# A nanobody against benzil reductase

Target, bacterial benzil reductase ((S)-benzoin forming): MKYFIVTGASKGLGEATVRQLLKKGHHLICIARNENETLKEEARLAGAEITMLQEDLSKSERVTGIVQYVLAKIEEENRMEEIYFINNAGMVDPIKPAGSADGVLMTKAVHLNLLTPMLFTNEFIRLTEAWDCKKMIVNISSGAANNPMYGWNTYCSTKAGLDMFTKSVGLEQKEASHPTTILAFSPGVMDTDMQGVIRASDKEDFSAVNKFQHYYQSGELRSPGFVAEKMLDLILTKDVDNGRIYDIKEFI

Starting nanobody, numbered sequentially like the target: QVQLQESGGGLVQAGGSLRLSCAASGNTYAFLIAGWYRQAPGKERELVAGIDMFNNTNYADSVKGRFTISRDNAKNTVYLQMNSLKPEDTAVYYCAVTAMGADGEGETELYWGQGTQVTVSS

Predicted structure:
Amino acid sequence: MKYFIVTGASKGLGEATVRQLLKKGHHLICIARNENETLKEEARLAGAEITMLQEDLSKSERVTGIVQYVLAKIEEENRMEEIYFINNAGMVDPIKPAGSADGVLMTKAVHLNLLTPMLFTNEFIRLTEAWDCKKMIVNISSGAANNPMYGWNTYCSTKAGLDMFTKSVGLEQKEASHPTTILAFSPGVMDTDMQGVIRASDKEDFSAVNKFQHYYQSGELRSPGFVAEKMLDLILTKDVDNGRIYDIKEFI
Amino acid sequence: QVQLQESGGGLVQAGGSLRLSCAASGNTYAFLIAGWYRQAPGKERELVAGIDMFNNTNYADSVKGRFTISRDNAKNTVYLQMNSLKPEDTAVYYCAVTAMGADGEGETELYWGQGTQVTVSS
Repeated sequence: MKYFIVTGASKGLGEATVRQLLKKGHHLICIARNENETLKEEARLAGAEITMLQEDLSKSERVTGIVQYVLAKIEEENRMEEIYFINNAGMVDPIKPAGSADGVLMTKAVHLNLLTPMLFTNEFIRLTEAWDCKKMIVNISSGAANNPMYGWNTYCSTKAGLDMFTKSVGLEQKEASHPTTILAFSPGVMDTDMQGVIRASDKEDFSAVNKFQHYYQSGELRSPGFVAEKMLDLILTKDVDNGRIYDIKEFI
Repeated sequence: QVQLQESGGGLVQAGGSLRLSCAASGNTYAFLIAGWYRQAPGKERELVAGIDMFNNTNYADSVKGRFTISRDNAKNTVYLQMNSLKPEDTAVYYCAVTAMGADGEGETELYWGQGTQVTVSS
């Protein structure tokens, strides 16, 4: 049995990732605020096992208990061959310049985007250090980790912190007897950049329209399904470097 | 909206064969995962067979080796070939598919067919 723990699994990239993993011999453990009844039915149709946990992962005080519950369930089944933990849950709010942001939202964003993945990783490694199976943690990052954007000071900071955490844990795990492979994957922020380019084009400047057409024709627009396919090909079929930050542009 | 049209049901003698078809109509869609369920009188609806976007198949134990699910993406059609039919296979058969919304921005939705009667006489 291959186990896949996916946070933010009810929508977007998380949903697309789970859907492409639905097959016999896979057990999907979906953690999200909302249930996804379509994924439950798709799992039944595919002969996959699925567990859905309804949780608010911005409440970081619950994280240790969630990991303990999930790993105890997996260990009780005594069928583990490989285990993957995909930290995909995240938020972009608040979108405000410094001085104008809501401190409660900033706190929530730091918890969801950075602290919760760190606590999941810490507890996962602690509880599985003696496990002699393939273990992998995938942190969904962003180009925002390296590229500041007006109004994204909190978001950029959380992703930069997540990238550095990933690198640091990867370094440490090279010394472990039964290492966890940890990596970050940047799915691209090109829809936001393209929307900015489209919005910046005025009716008098057809070069902005031509830039949009060129970008579209070059295949740089990506659906969640396409991104999930490339990420899963990387983590399931290729040799990965422990602690490395991958970008989807490397696989186009 | 996706509308599903099932066909190929009917009355057949035990040991006979039927082929069910489920064709999508409406806007252009890509089927993600599709399958067949059945419901006999007084019983709960049960999975018969499923097929994913990579053509991996899943069968109920009661139909393994007798039934074959397949898909034709060019025709937006799912098939169930039913061989060596038994009286116990008598049920209403329902097609189920998941597909992406028409404009590519919609969420994945689950669609059900109207059902087609299969009756196997002893």

All structures and binding outcomes here are computed predictions, and none has been measured.

## The nanobody's CDR loops

Q: How does the starting nanobody fare with N to F at position 58 (CDR2) and T to S at position 108 (CDR3)?

A: The mutant ranks lower, so the start remains the incumbent. Originally N58 rests against target A46 and G47, and T108 against target R19. The mutant cannot be placed reliably, so its contacts offer no explanation.

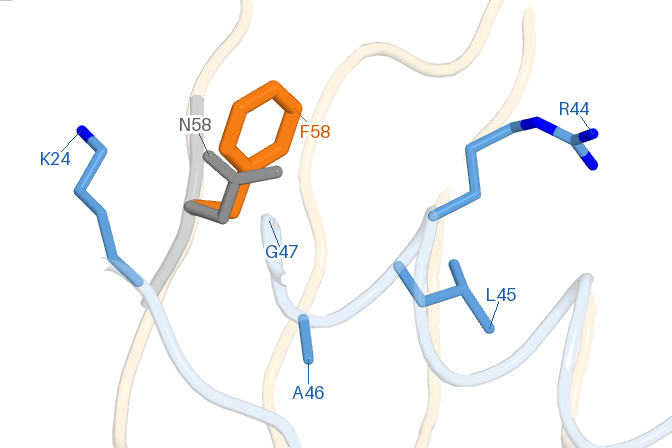
N to F at position 58, overlaid on the incumbent's pose near target L45, A46 and G47, with the old side chain gray, the new one orange and target residues blue. The close-ups each come from a single predicted structure, whose polar contacts are dashed; the text counts only contacts that most of the models share.

Q: What follows from M to Y at position 53 and N to D at position 56, both in CDR2?

A: This mutant is predicted to bind far more tightly and becomes the incumbent. M53 packs only against target R19, whereas Y53 also packs against and hydrogen-bonds to Q20 and E229. N56 grazes target K23, but negatively charged D56 forms a salt bridge with it. Both replacements plausibly help, although their shares cannot be separated.

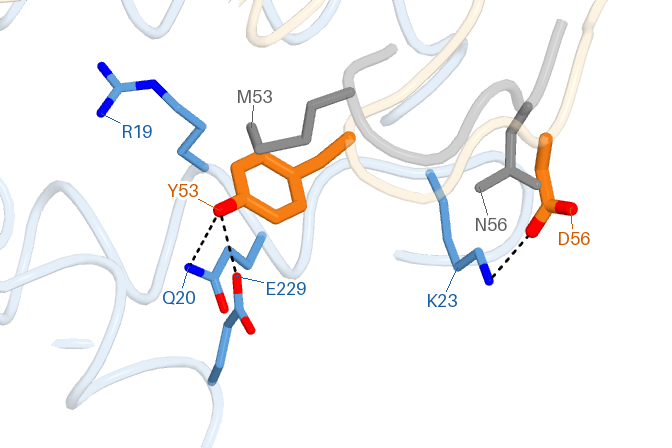
M to Y at position 53 and N to D at position 56, with target R19, Q20, K23 and E229.

Q: What about I to V at position 33 (CDR1), I to G at position 51 (CDR2) and T to L at position 108?

A: The combination is computed to be strongly unfavorable and yields no dependable pose. In the incumbent, I33 nestles against target R19, L22, E42 and L45, I51 brushes L45, and T108 hydrogen-bonds to R19 and touches T38. Shortening I33 may loosen the packing, while glycine may make CDR2 too flexible.

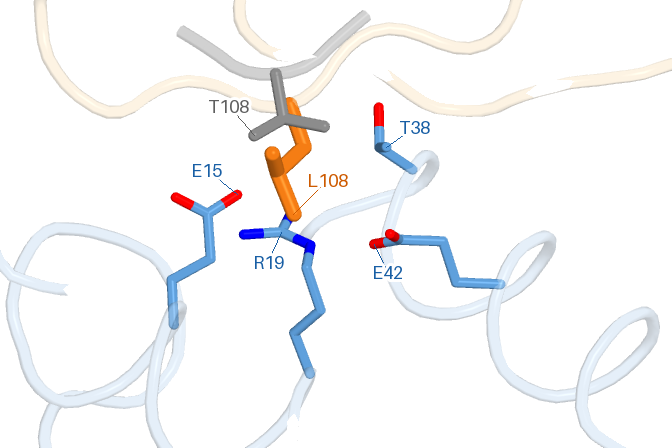
T to L at position 108, overlaid on the incumbent's pose near target R19 and T38.

Q: How do I to R at position 33 and T to P at position 98 (CDR3) affect the complex?

A: They are predicted to destabilize it greatly, leaving the binding geometry uncertain. Arginine brings a long, charged side chain to a spot beside target L22 and L45. Proline lacks the hydroxyl that lets T98 bond to target E42. Either could be costly.

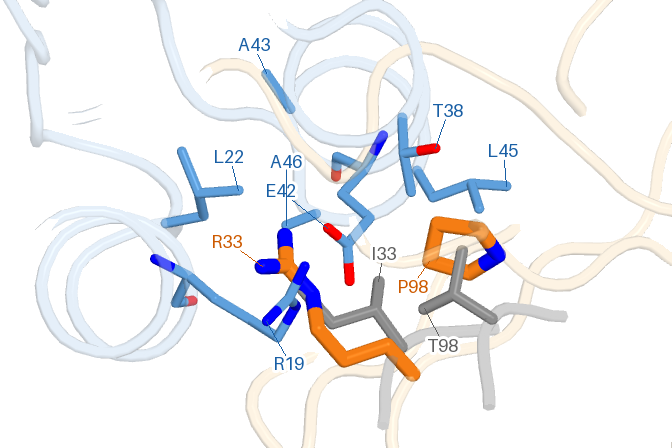
I to R at position 33 and T to P at position 98, overlaid on the incumbent's pose near target L22, E42 and L45.

## CDR2 and its neighbors

Q: What happens with F to W at position 54 and T to A at position 57 (CDR2), plus L to V at position 110 (CDR3)?

A: The mutant ranks higher and takes over as incumbent. F54 only packs against target Q20. The larger W54, whose ring NH can donate a hydrogen bond, bonds to the Q20 backbone and also reaches E229. V110 keeps leucine's contact with target E41 and adds T38, while neither residue at position 57 steadily touches the target. Elsewhere, nanobody T108 gains a backbone hydrogen bond to target T38. No single replacement can claim the gain.

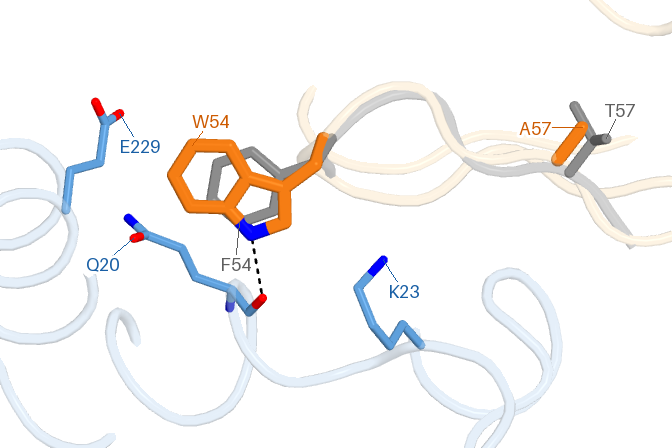
F to W at position 54 and T to A at position 57, with target Q20, K23 and E229.

Q: Where does a mutant with L to R at position 32 (CDR1) and D to A at position 56 rank?

A: It ranks far lower, and no convincing complex emerges. L32 lies against target R19, where another arginine could meet repulsion. Alanine cannot maintain the D56 salt bridge to target K23.

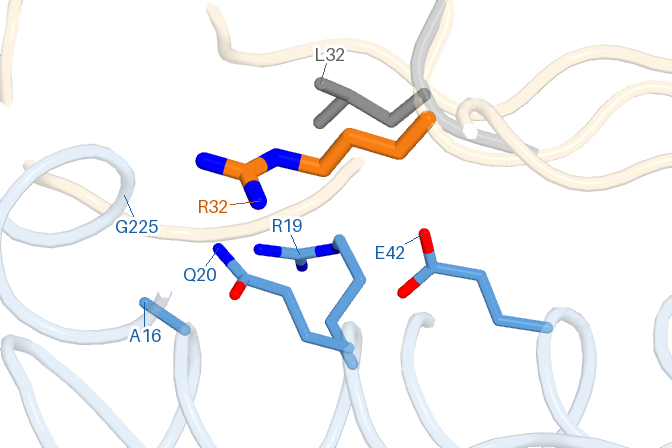
L to R at position 32, overlaid on the incumbent's pose near target R19 and Q20.

Q: What is the effect of Y to G at position 53 with T to S at position 108?

A: The pair is predicted to weaken binding sharply. G53 has no steady contact where tyrosine engages target R19, Q20 and E229, and nanobody W54 also loses E229. S108 only skims target R19 and T38, without threonine's backbone hydrogen bond. The missing ring is a likely cause, though it is not isolated.

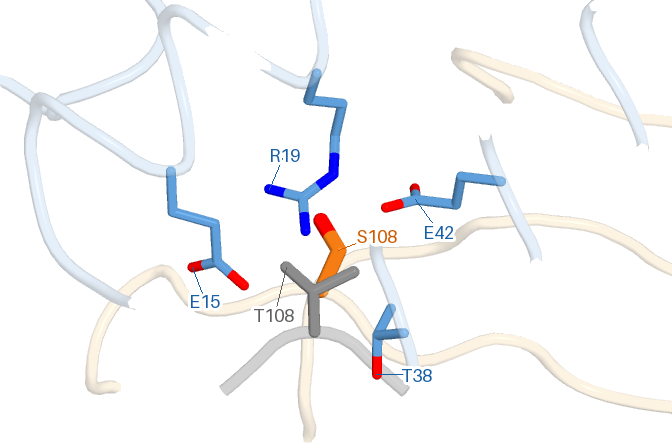
T to S at position 108, with target R19, T38 and E42.

Q: And Y to N at position 53, D to E at position 56 and A to G at position 96 (CDR3)?

A: Much weaker binding is predicted, with no trustworthy pose. Asparagine is polar but may be too short to span target Q20 and E229 as Y53 does. Glutamate keeps the charge facing target K23 but alters its reach, and glycine removes the methyl that A96 sets against target L45.

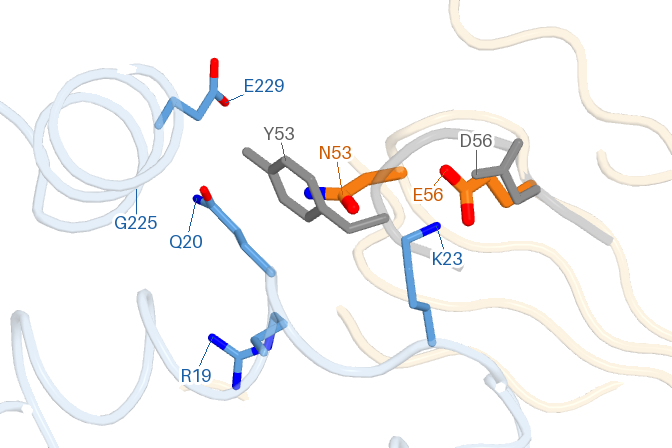
Y to N at position 53 and D to E at position 56, overlaid on the incumbent's pose near target Q20, K23 and E229.

Q: How does the nanobody respond to L to N at position 32, G to L at position 50 (CDR2) and Y to I at position 53?

A: This set is computed to be highly unfavorable, and its placement is unresolved. Asparagine offers target R19 less nonpolar surface than L32 does, and isoleucine cannot make tyrosine's side-chain hydrogen bonds. G50 just brushes target L45, so leucine might crowd that spot.

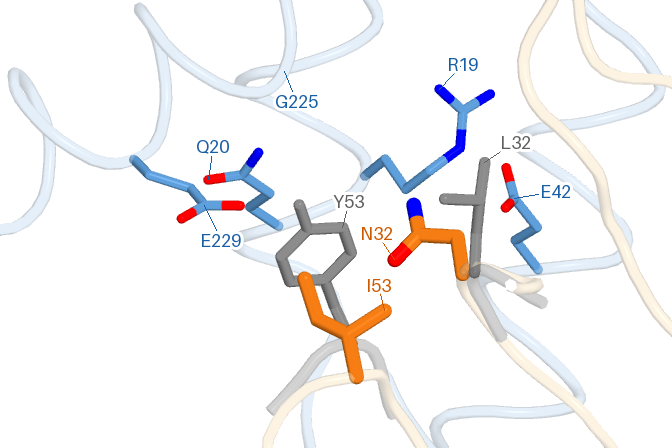
Y to I at position 53 and L to N at position 32, overlaid on the incumbent's pose near target R19, Q20 and E229.

## Along the target's T38 to A46 stretch

Q: What comes of I to R at position 33 together with N to V at position 58?

A: The mutant is predicted to bind far more weakly and has no reliable pose. Arginine again puts a charge beside the target's leucines. N58 hydrogen-bonds to the backbone of target L45 and A46, which valine's side chain cannot do.

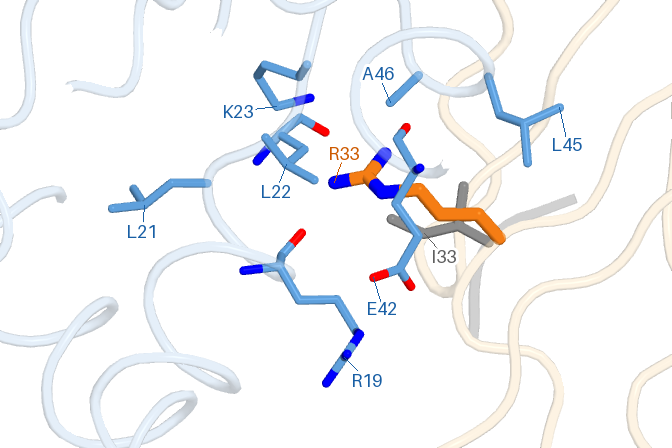
I to R at position 33, overlaid on the incumbent's pose near target L22, E42 and L45.

Q: How do T to S at position 98 and T to A at position 108 compare with the incumbent?

A: They are predicted to strengthen binding, and both are carried forward. S98 retains a hydroxyl and the hydrogen bond to target E42, but no longer touches T38. A108 gives up packing against target R19 and T38 while keeping the backbone bond to T38. These contacts suggest why smaller residues are tolerated, but do not explain the gain.

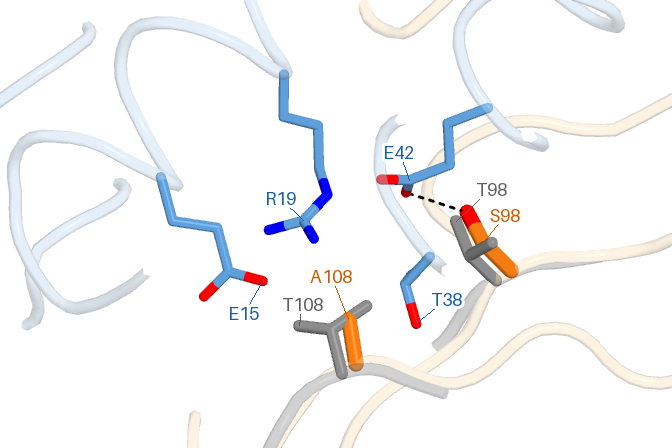
T to A at position 108 and T to S at position 98, with target R19, T38 and E42.

Q: What results from I to P at position 33, A to G at position 34 (CDR1) and W to F at position 54?

A: The mutant falls far below the incumbent. P33 keeps target E42 and A46 but loses isoleucine's nonpolar packing with L22 and L45. Position 34 grazes L45 either way. F54 scarcely reaches target Q20, lacking tryptophan's hydrogen bond and E229 contact. Nanobody Y53 also loses E229, and D52 its salt bridge to K23, so the disturbance appears to spread.

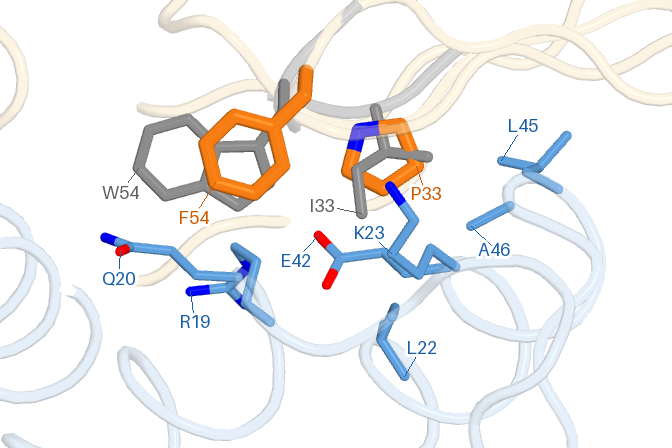
I to P at position 33 and W to F at position 54, with target Q20, L22, E42 and L45.

Q: What do N to G at position 58 and E to D at position 109 (CDR3) do?

A: They are predicted to destabilize the complex severely, and no clear pose is found. E109 has little contact beyond brushing target T38. Losing the amide of N58, which suits the backbone of target L45 and A46, therefore seems the likelier cause.

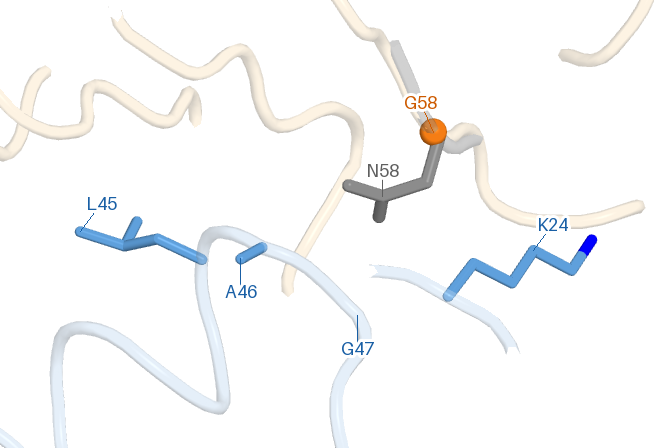
N to G at position 58, overlaid on the incumbent's pose near target L45, A46 and G47.

## CDR2 and CDR1 side chains

Q: How does Y to Q at position 53 fare alongside W to F at position 54?

A: Binding is predicted to be far weaker. Q53 bonds to the backbone of target R19 and packs against Q20, but drops tyrosine's hydrogen bonds to Q20 and E229. F54 leaves Q20 and E229 for target K23, and the salt bridge from nanobody D52 disappears. The new contacts apparently cannot substitute for those of Y53 and W54.

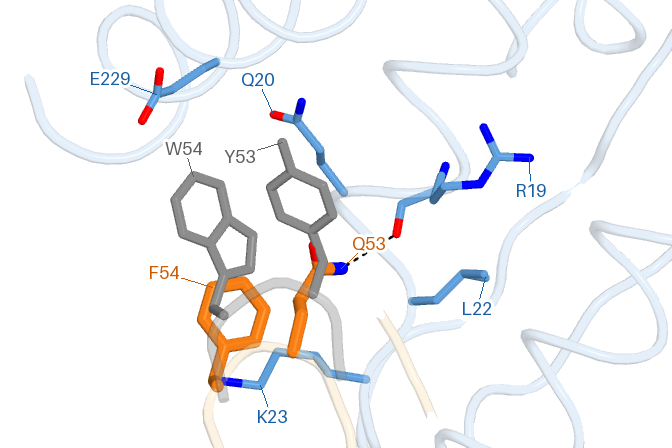
Y to Q at position 53 and W to F at position 54, with target R19, Q20, K23 and E229.

Q: What is the outcome of I to E at position 33 with N to F at position 58?

A: The pair is computed to be very unfavorable, with no credible pose. Glutamate would put a negative charge near target E42 and the leucines that I33 covers. Phenylalanine cannot reproduce the hydrogen bonds of the N58 amide.

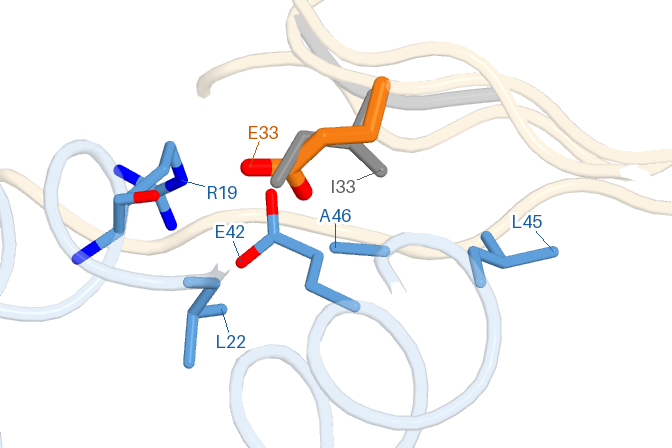
I to E at position 33, overlaid on the incumbent's pose near target L22, E42 and L45.

## The whole interface

The best design carries the replacements Y53, W54, D56, A57, S98, A108 and V110. It ranks far higher than the start, and its interface is predicted with confidence.

Its sequence: QVQLQESGGGLVQAGGSLRLSCAASGNTYAFLIAGWYRQAPGKERELVAGIDYWNDANYADSVKGRFTISRDNAKNTVYLQMNSLKPEDTAVYYCAVSAMGADGEGEAEVYWGQGTQVTVSS

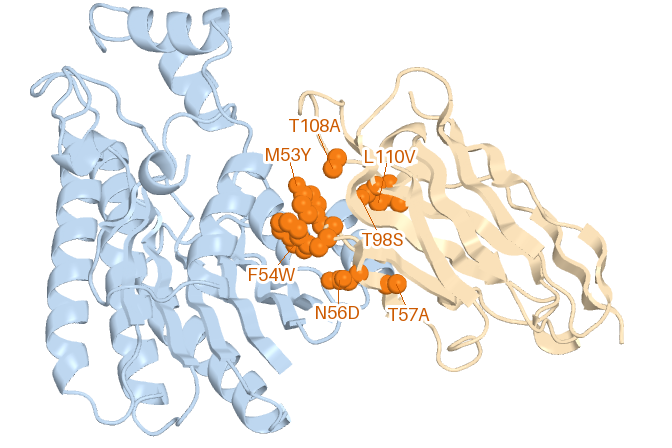
The whole final complex, with the target pale blue, the nanobody pale orange and side chains that differ from the start as orange spheres.

The predictions favor hydrogen-bonding aromatics, Y53 and W54, against target Q20 and E229, and acidic D52 and D56 beside target K23. Target L22 and L45 suit nonpolar I33, with nanobody L47 and A96 also covering L45 and L32 resting on R19. The amide of N58 suits the backbone of target L45 and A46. Compact S98, A108 and V110 fit along target T38, E41 and E42, where framework Y37 and W112 also engage E41.

Because replacements come in groups, individual penalties are inferred. The predictions argue against charge or proline at nanobody position 33, smaller residues at 53 and 54, loss of the negative charge at 56, and loss of the amide at 58.